Mutating a helical minibinder against a diacylglyceryl transferase

A tryptophan, set in a loop between a leucine and an arginine, is the most distinctive residue of this site on a diacylglyceryl transferase from Rhodobacterales. The binder is an 88-residue protein with three helices. Nothing here has been assayed: the structures are computed, and every effect on binding is a model's prediction.

Target sequence: MLDNDETDPLEIVENLAEKRDWEFNRIGDDHVAIVIEGLWRNYFMSLSKSHMADGMIKLVCTFELVAKEKYSDKLYEVLNLINQEVWIGSFSYCQEKELIMFRYGVSFTEILNPTYEQMSNLLEKSFEYCERYYPVFQMVYSGKSNVMDALDLVLGVTNGEA

Starting binder sequence: MSEKEIVEMAIKLAEALIPVLDKLEKVDFIRELSQIARENAEFSIERMKRKKREGVSEEEVERLKDTARLKLKMAEELEKLAEKIASR

Computed backbone of the complex, before any changes:
């Protein structure tokens, strides 16, 4: 019998994935894996609860870039610039797996769980950031000329002035 | 956000990124994005075919088809942009 209004945040995630027709798998009590067919790539989203931390919920969303020449050293500079623009979470590059990772952790109090709206916003913003920044990462990975000068100017480290 | 708005947003992002590239790099990059979107649409089509074989509802199959159509539309619009730039 349900005698409180708090819903398991991972059940909320499952419901959100169902409404979006995203394939998902619940793994035990503490993990949901989702495959999101984005406009550019498949995004592999993982949401997990920690048994050992302060009630943390962690989102990791990964995607691959199209293999070209070796430009991974410039990729770290682009990550720094993009991470100055995002309001939540951060992007990183997993060199071993050659994946871009978006990571965001939420810590909640022991008497509160994230609401449906908070979980919906978390998934939506994560997806939106992956969609928005994929072409930027791909431009750098493709080794286009002058890309770092362009990205510094376009991404607003100089506040967008020409 | 509607299908048209999503495609328009993707085109605007691509257009915002390319001004610093010379003409050939602009065309090359836009076509690369178009090909990426087309390959991604192929994954959506294969998913739709698999789900159809699994016997999911016609409504779900149609939503999966809409996803593939959106990606193909985006790839098509990106190729049109590349052709427009190349012809200048």
């Amino acid at each position: 019998m349900l005698d409180n209004d708090e819903t398991d945040p991972l059940e909320i995630v499952e419901n959100l994935a169902e409404k979006r027709d995203w394939e998902f798998n619940r793994i035990g009590d503490d993990h949901v894996a989702i495959v999101i067919e984005g406009l550019w790539r498949n995004y592999f989203m993982s949401l997990s609860k920690s048994h050992m931390a302060d009630g943390m919920i962690k989102l990791v969303c990964t995607f691959e870039l199209v293999a070209k020449e070796k430009y991974s050293d410039k990729l770290y500079e682009v990550l720094n610039l993009i991470n100055q623009e995002v309001w939540i979470g951060s992007f990183s590059y997993c060199q071993e797996k050659e994946l871009i990772m978006f990571r965001y952790g939420v810590s909640f109090t022991e008497i509160l769980n994230p609401t449906y709206e908070q979980m919906s916003n978390l998934l939506e913003k994560s997806f939106e950031y992956c969609e928005r920044y994929y072409p930027v990462f791909q431009m750098v990975y493709s080794g286009k000329s002058n890309v770092m000068d362009a990205l510094d100017l376009v991404l607003g480290v100089t506040n967008g002035e020409a | 956000m509607s299908e048209k708005e999503i495609v328009e947003m993707a085109i605007k992002l691509a257009e915002a990124l390319i001004p610093v590239l010379d003409k050939l790099e602009k065309v090359d990059f836009i076509r690369e994005l178009s090909q990426i979107a087309r390959e991604n649409a192929e994954f959506s089509i294969e998913r739709m075919k698999r789900k159809k074989r699994e016997g999911v509802s016609e409504e779900e199959v149609e939503r999966l088809k809409d996803t593939a159509r959106l990606k193909l539309k985006m790839a098509e619009e990106l190729e049109k942009l590349a052709e427009k730039i190349a012809s200048r």

The tryptophan is the target's W40. To one side of its loop lie the acidic residues D21, E23 and E37, and to the other a helical surface that includes P135, Q138 and M139. Each mutant is compared with the baseline, the best design so far, which at first is the starting binder.

1. Benchmarked against the baseline, the L33N mutant ranks lower for predicted binding. Binder L33, in helix 2, rests against the target's W40 and P135. With asparagine there, the model cannot place the binder reliably, so no new contacts can be described. The likely difficulty is that a polar amide gives up water to sit between these rings and gets little in return. Leucine stays.

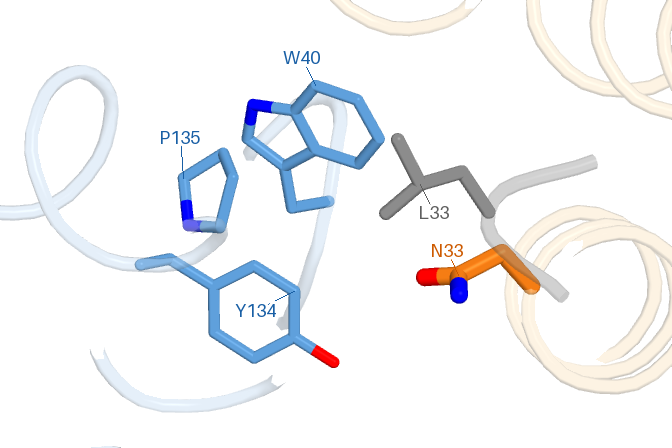
L33N near the target's W40, Y134 and P135, with the old side chain in gray, the new one in orange and target residues in blue. In every panel, a dashed line is a polar contact in that particular model; the description keeps to bonds found in a majority of the models.

2. The modelled interface after E60K is plausibly much more stable. Binder E60, in helix 3, has no lasting contact with the target, while K60 just reaches the target's E18 and D21. Since both are acidic, the charge reversal probably turns repulsion into attraction, which needs no tight contact. Elsewhere, binder L17 gains the target's M139 and binder F29 gains Q138, while binder L33 loses P135. The E60K mutant becomes the baseline.

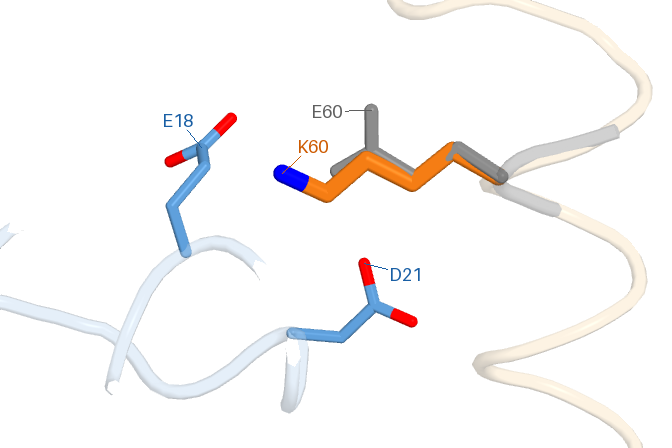
E60K with the target's E18 and D21.

3. Applied to this baseline, F29T is predicted to be highly detrimental to binding. Binder F29, in helix 2, spreads its ring over the target's Q138, M139 and K144. The threonine mutant has no dependable docked structure. Even polar residues such as glutamine and lysine offer nonpolar carbon along their stems, and a short, branched threonine presumably cannot cover that surface as the ring does.

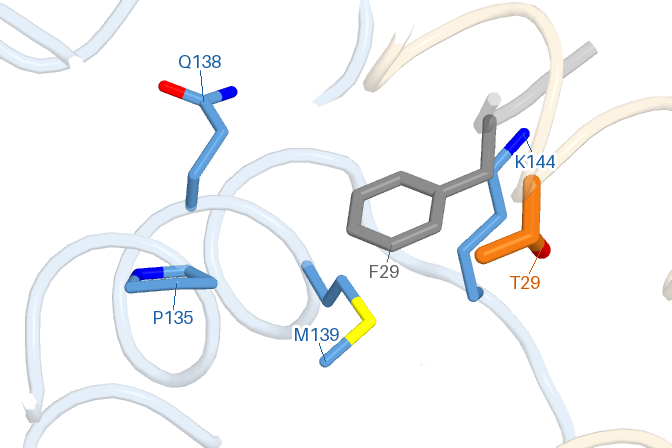
F29T with the target's P135, Q138, M139 and K144.

4. The R47G mutant ranks far below the baseline for predicted binding. From helix 2, binder R47 forms salt bridges with the target's E23 and E37, lies against E23 and hydrogen-bonds to the backbone of D21. With glycine, the binder's placement becomes uncertain. Glycine can supply none of these interactions and also tends to weaken helices, so both effects may contribute.

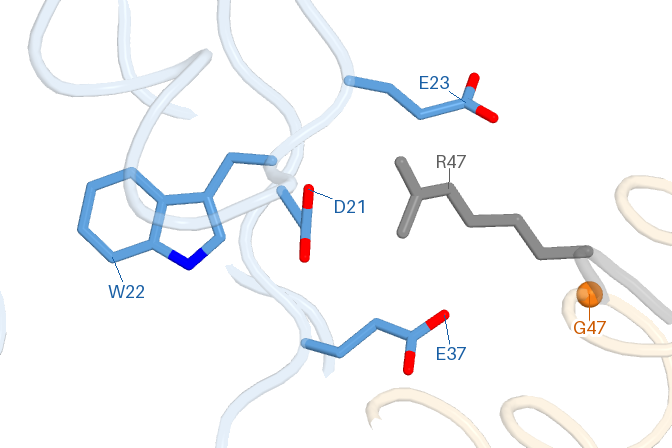
R47G with the target's D21, W22, E23 and E37.

5. After R63Y, the computed interface is plausibly much less stable. Binder R63, in helix 3, makes a salt bridge with the target's D21. Tyrosine still leans on D21 but has no charge to pair with it, and binder F29 loses its contact with the target's Q138. The inference is that occupying the space beside this aspartate is a poor substitute for balancing its charge.

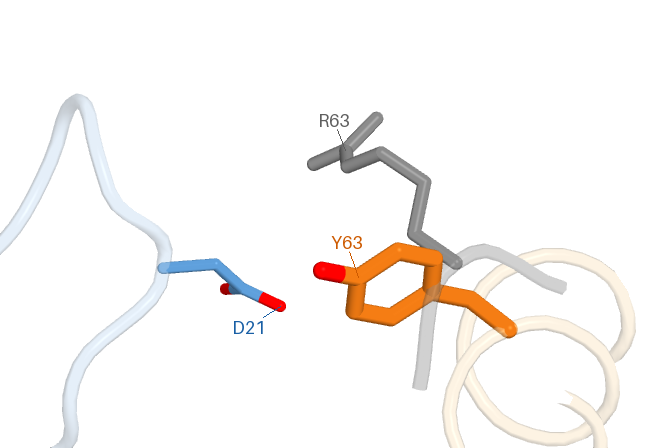
R63Y with the target's D21.

6. L64D is predicted to be strongly detrimental to binding. Binder L64, in helix 3, only grazes the target's D21, and the aspartate makes no consistent target contact. A salt bridge appears between binder E32 and the target's K144, but does not offset the change. The mutation puts negative charge near an acidic patch, the converse of E60K, and may also disturb packing between the binder's own helices.

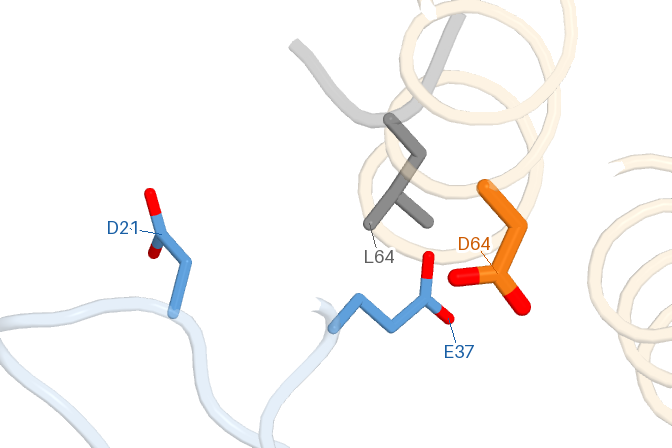
L64D with the target's D21 and E37.

7. Set against the baseline, the M74V mutant ranks lower for predicted binding. Binder M74, in helix 3, lies against the target's L39 and W40, whereas valine reaches only L39. The surroundings rearrange: binder I6 and L70 lose L39 and F29 loses Q138, while binder L33 regains P135, I36 meets W40 and K71 hydrogen-bonds to the backbone of G38. Valine is hydrophobic, but it appears too short to span this part of the target loop.

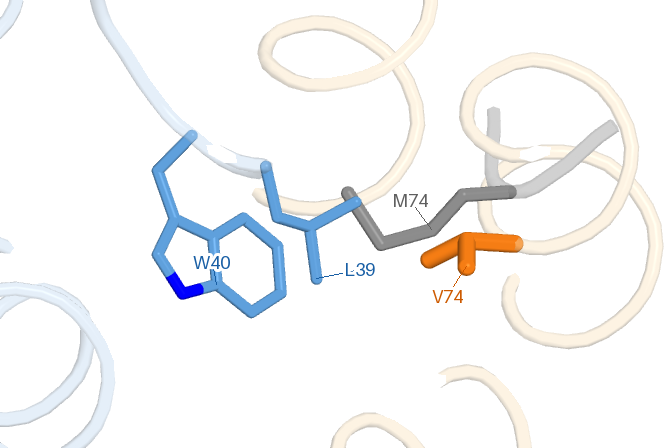
M74V with the target's L39 and W40.

8. With M74F, the modelled interface is plausibly more stable. Phenylalanine keeps the methionine's contacts with the target's L39 and W40, although binder A10 loses W40 and binder F43 loses N42. The gain therefore seems to lie in the quality of the fit: a broad, rigid ring can cover the leucine and tryptophan with less loss of flexibility than methionine. Together with the valine result, this suggests that the position needs a large nonpolar group. The baseline now carries E60K/M74F.

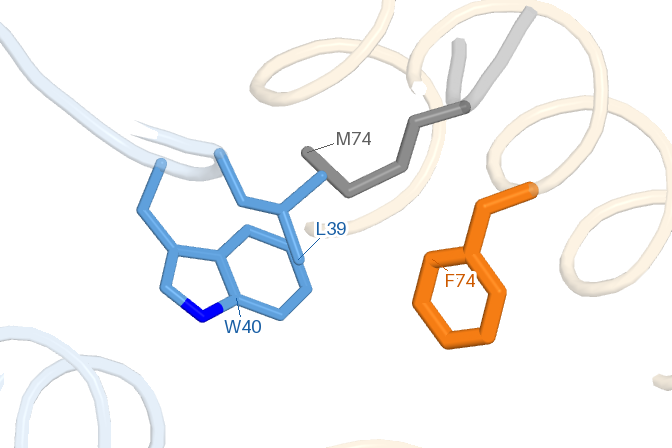
M74F with the target's L39 and W40.

9. Applied to the new baseline, V20I is expected to be highly detrimental to binding. Binder V20, in helix 1, brushes the target's L153. Isoleucine lies against N146, D149, A150 and L153, and its backbone hydrogen-bonds to N146. These added contacts do not explain the loss. One possibility is that the larger side chain is accommodated only by shifting the binder into a less favorable position.

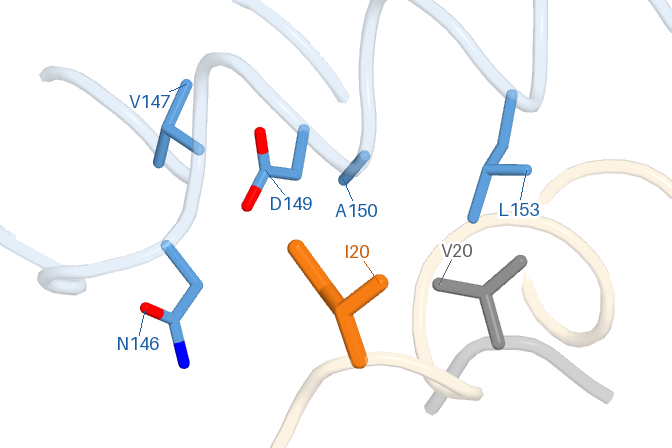
V20I with the target's N146, V147, D149, A150 and L153, the old binder laid onto the new pose.

10. The A14L mutant ranks about level with the baseline for predicted binding. At this position in the binder's helix 1, alanine and leucine alike make only glancing contact with the target's W40. Binder F43 picks up the target's V35, E37 and N42, with no clear benefit. The extra bulk seems to be tolerated without improving the fit to the tryptophan, and the mutation is not carried forward.

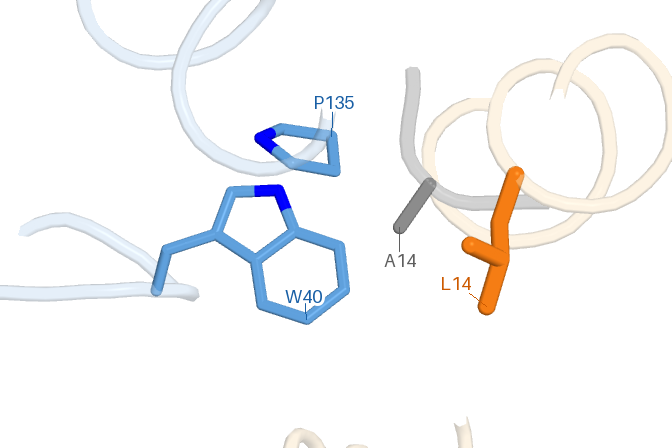
A14L with the target's W40 and P135, the old binder laid onto the new pose.

11. The computed interface after L17W is plausibly less stable. Binder L17, in helix 1, sits against the target's P135. Tryptophan retains that contact and extends to V136, L153 and V157. These nonpolar partners should suit it, so the contacts alone do not account for the result. The bulky indole may crowd the binder's own helices or strain their approach to the target.

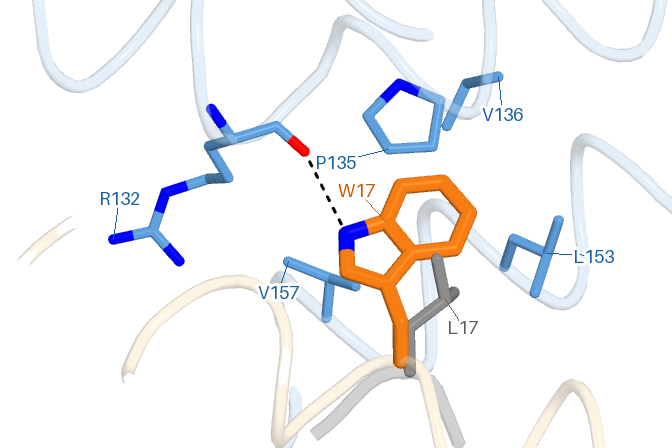
L17W with the target's R132, P135, V136, L153 and V157.

12. E3S is predicted to be detrimental to binding. Position 3 lies at the beginning of the binder's helix 1, and neither glutamate nor serine holds a contact with the target, so the interface offers no explanation. Glutamate is often favorable in the first turn of a helix, where its charge complements the helix dipole, and its loss may act through the binder's fold.

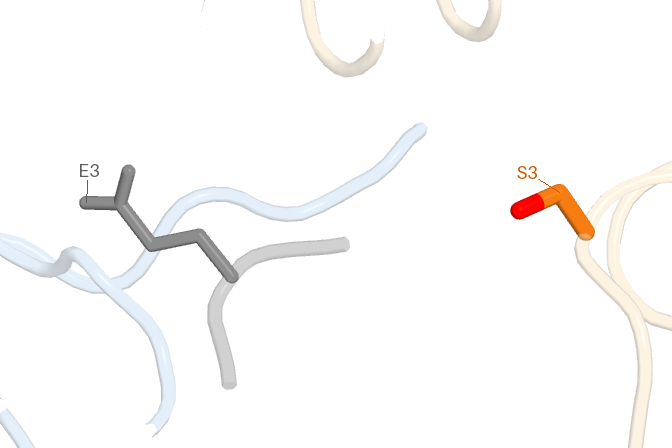
E3S, the old binder laid onto the new pose, with no target residue close enough to be drawn.

13. Compared with the baseline, the E32S mutant ranks far lower for predicted binding. Binder E32, in helix 2, hydrogen-bonds to the target's Q138 and S142, while serine makes no stable contact. Serine can form hydrogen bonds too, but is probably too short to reach these partners. Length seems to matter here along with polarity.

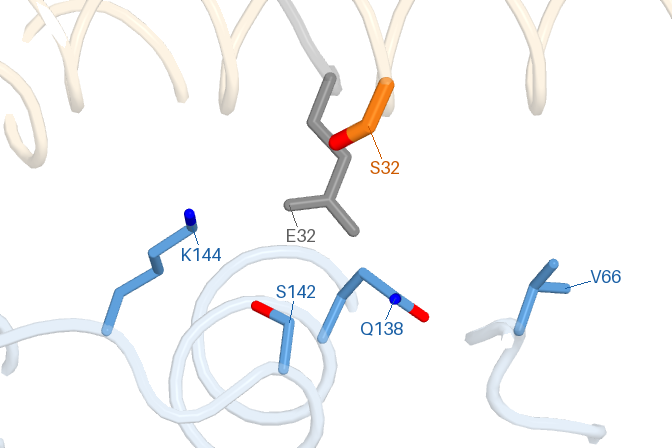
E32S with the target's V66, Q138, S142 and K144.

14. After A37D, the modelled interface is plausibly far less stable. Binder A37, in helix 2, lightly touches the target's L39, and aspartate lightly touches both L39 and W40. Binder L13, L17 and I36 lose the target's R132, P135 and Y134, respectively, while binder M9 gains L39 and F43 gains E37 and N42. A carboxylate is costly to bury beside a hydrophobic loop, and it may push the binder away from the target's helical surface.

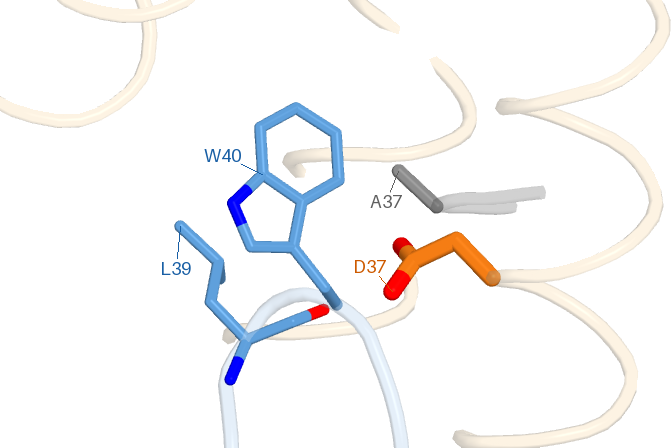
A37D with the target's L39 and W40.

15. Applied to the baseline, E3W is expected to be detrimental to binding. Tryptophan at this helix 1 position finds no regular partner on the target, just as glutamate finds none, and the only contact gained is between binder F43 and the target's N42. Since a small polar residue and a large aromatic one both fare worse, loss of the glutamate is the simplest common cause, though the contacts cannot confirm it.

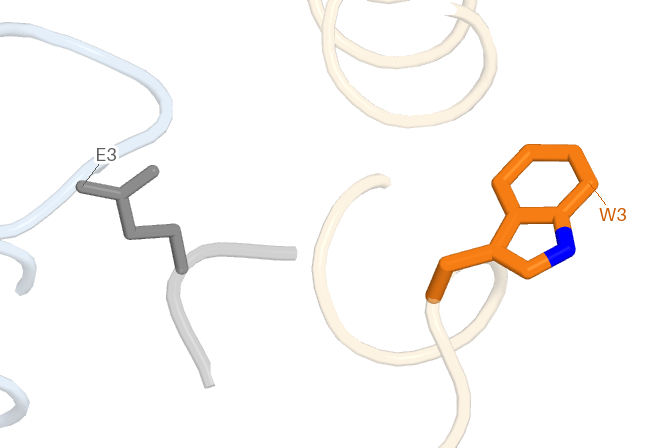
E3W, the old binder laid onto the new pose, with no target residue close enough to be drawn.

16. The K26L mutant ranks roughly equal to the baseline for predicted binding. Binder K26 lies in the loop between helices 1 and 2, where neither lysine nor leucine engages the target consistently. Binder L13 and L17 lose the target's R132 and P135 without evident cost. The lysine's charge thus appears dispensable, but leucine brings no advantage and the baseline is unchanged.

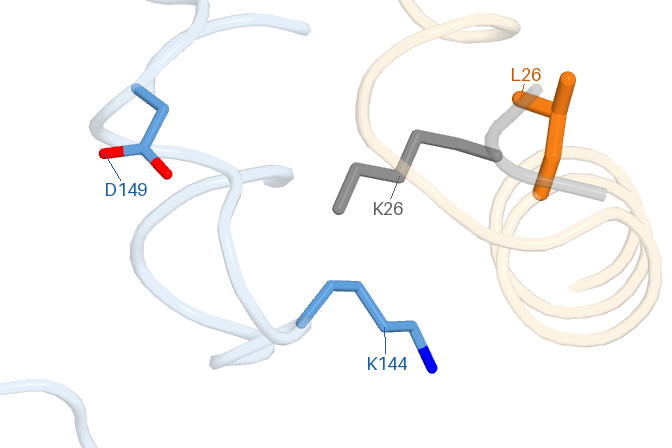
K26L with the target's K144 and D149.

17. The computed interface after K26P is plausibly much less stable. Proline, like lysine, stays out of steady contact with the target, so contacts do not explain the drop. Because leucine is tolerated here, the backbone is the likelier cause. Proline restricts backbone angles and lacks an amide hydrogen, and it may distort the loop that leads into binder F29 and E32.

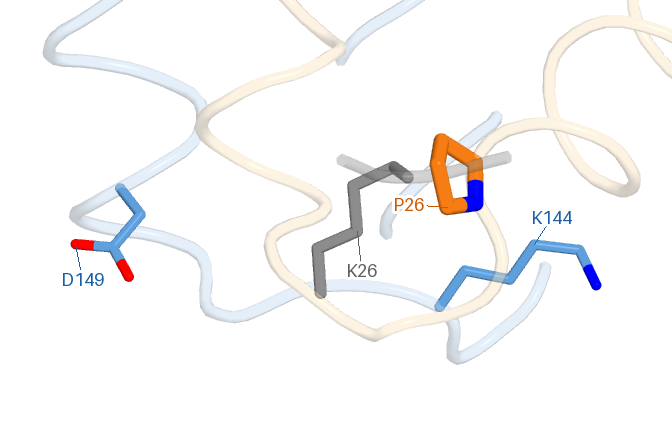
K26P with the target's K144 and D149.

The best design overall is E60K/M74F. It ranks far above the starting binder for predicted binding, and its interface is modelled with confidence.

Final binder sequence: MSEKEIVEMAIKLAEALIPVLDKLEKVDFIRELSQIARENAEFSIERMKRKKREGVSEEKVERLKDTARLKLKFAEELEKLAEKIASR

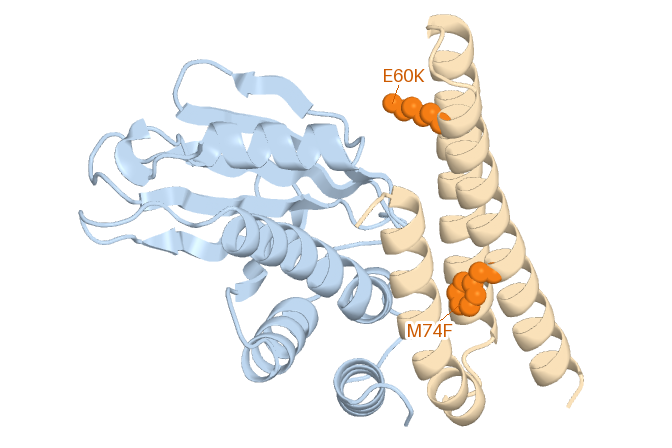
The whole final complex, with the target in pale blue, the binder in pale orange and the side chains that differ from the start as orange spheres.

Against this target, the predictions favor nonpolar cover for the L39 and W40 loop, with leucine at binder position 33 and a large side chain at 74, where phenylalanine does best of those tried. Binder L78 also lies against W40, and binder N40 hydrogen-bonds to the backbone of the target's G38 and L39, though neither is tested by mutation. On the target's helical surface, the predictions favor an aromatic ring at binder position 29 and a glutamate at 32 that can reach Q138 and S142. Facing the target's acidic E18, D21, E23 and E37, they favor positive charge: arginine at binder positions 47 and 63 and lysine at 60, alongside the untested K51.

The changes to avoid, by the same predictions, are aspartate at binder position 37 or 64, shorter or more polar replacements for the main nonpolar contacts, and extra bulk at 17 or 20, even when it touches more of the target. Away from direct contact, they favor keeping glutamate at binder position 3 and keeping proline out of position 26.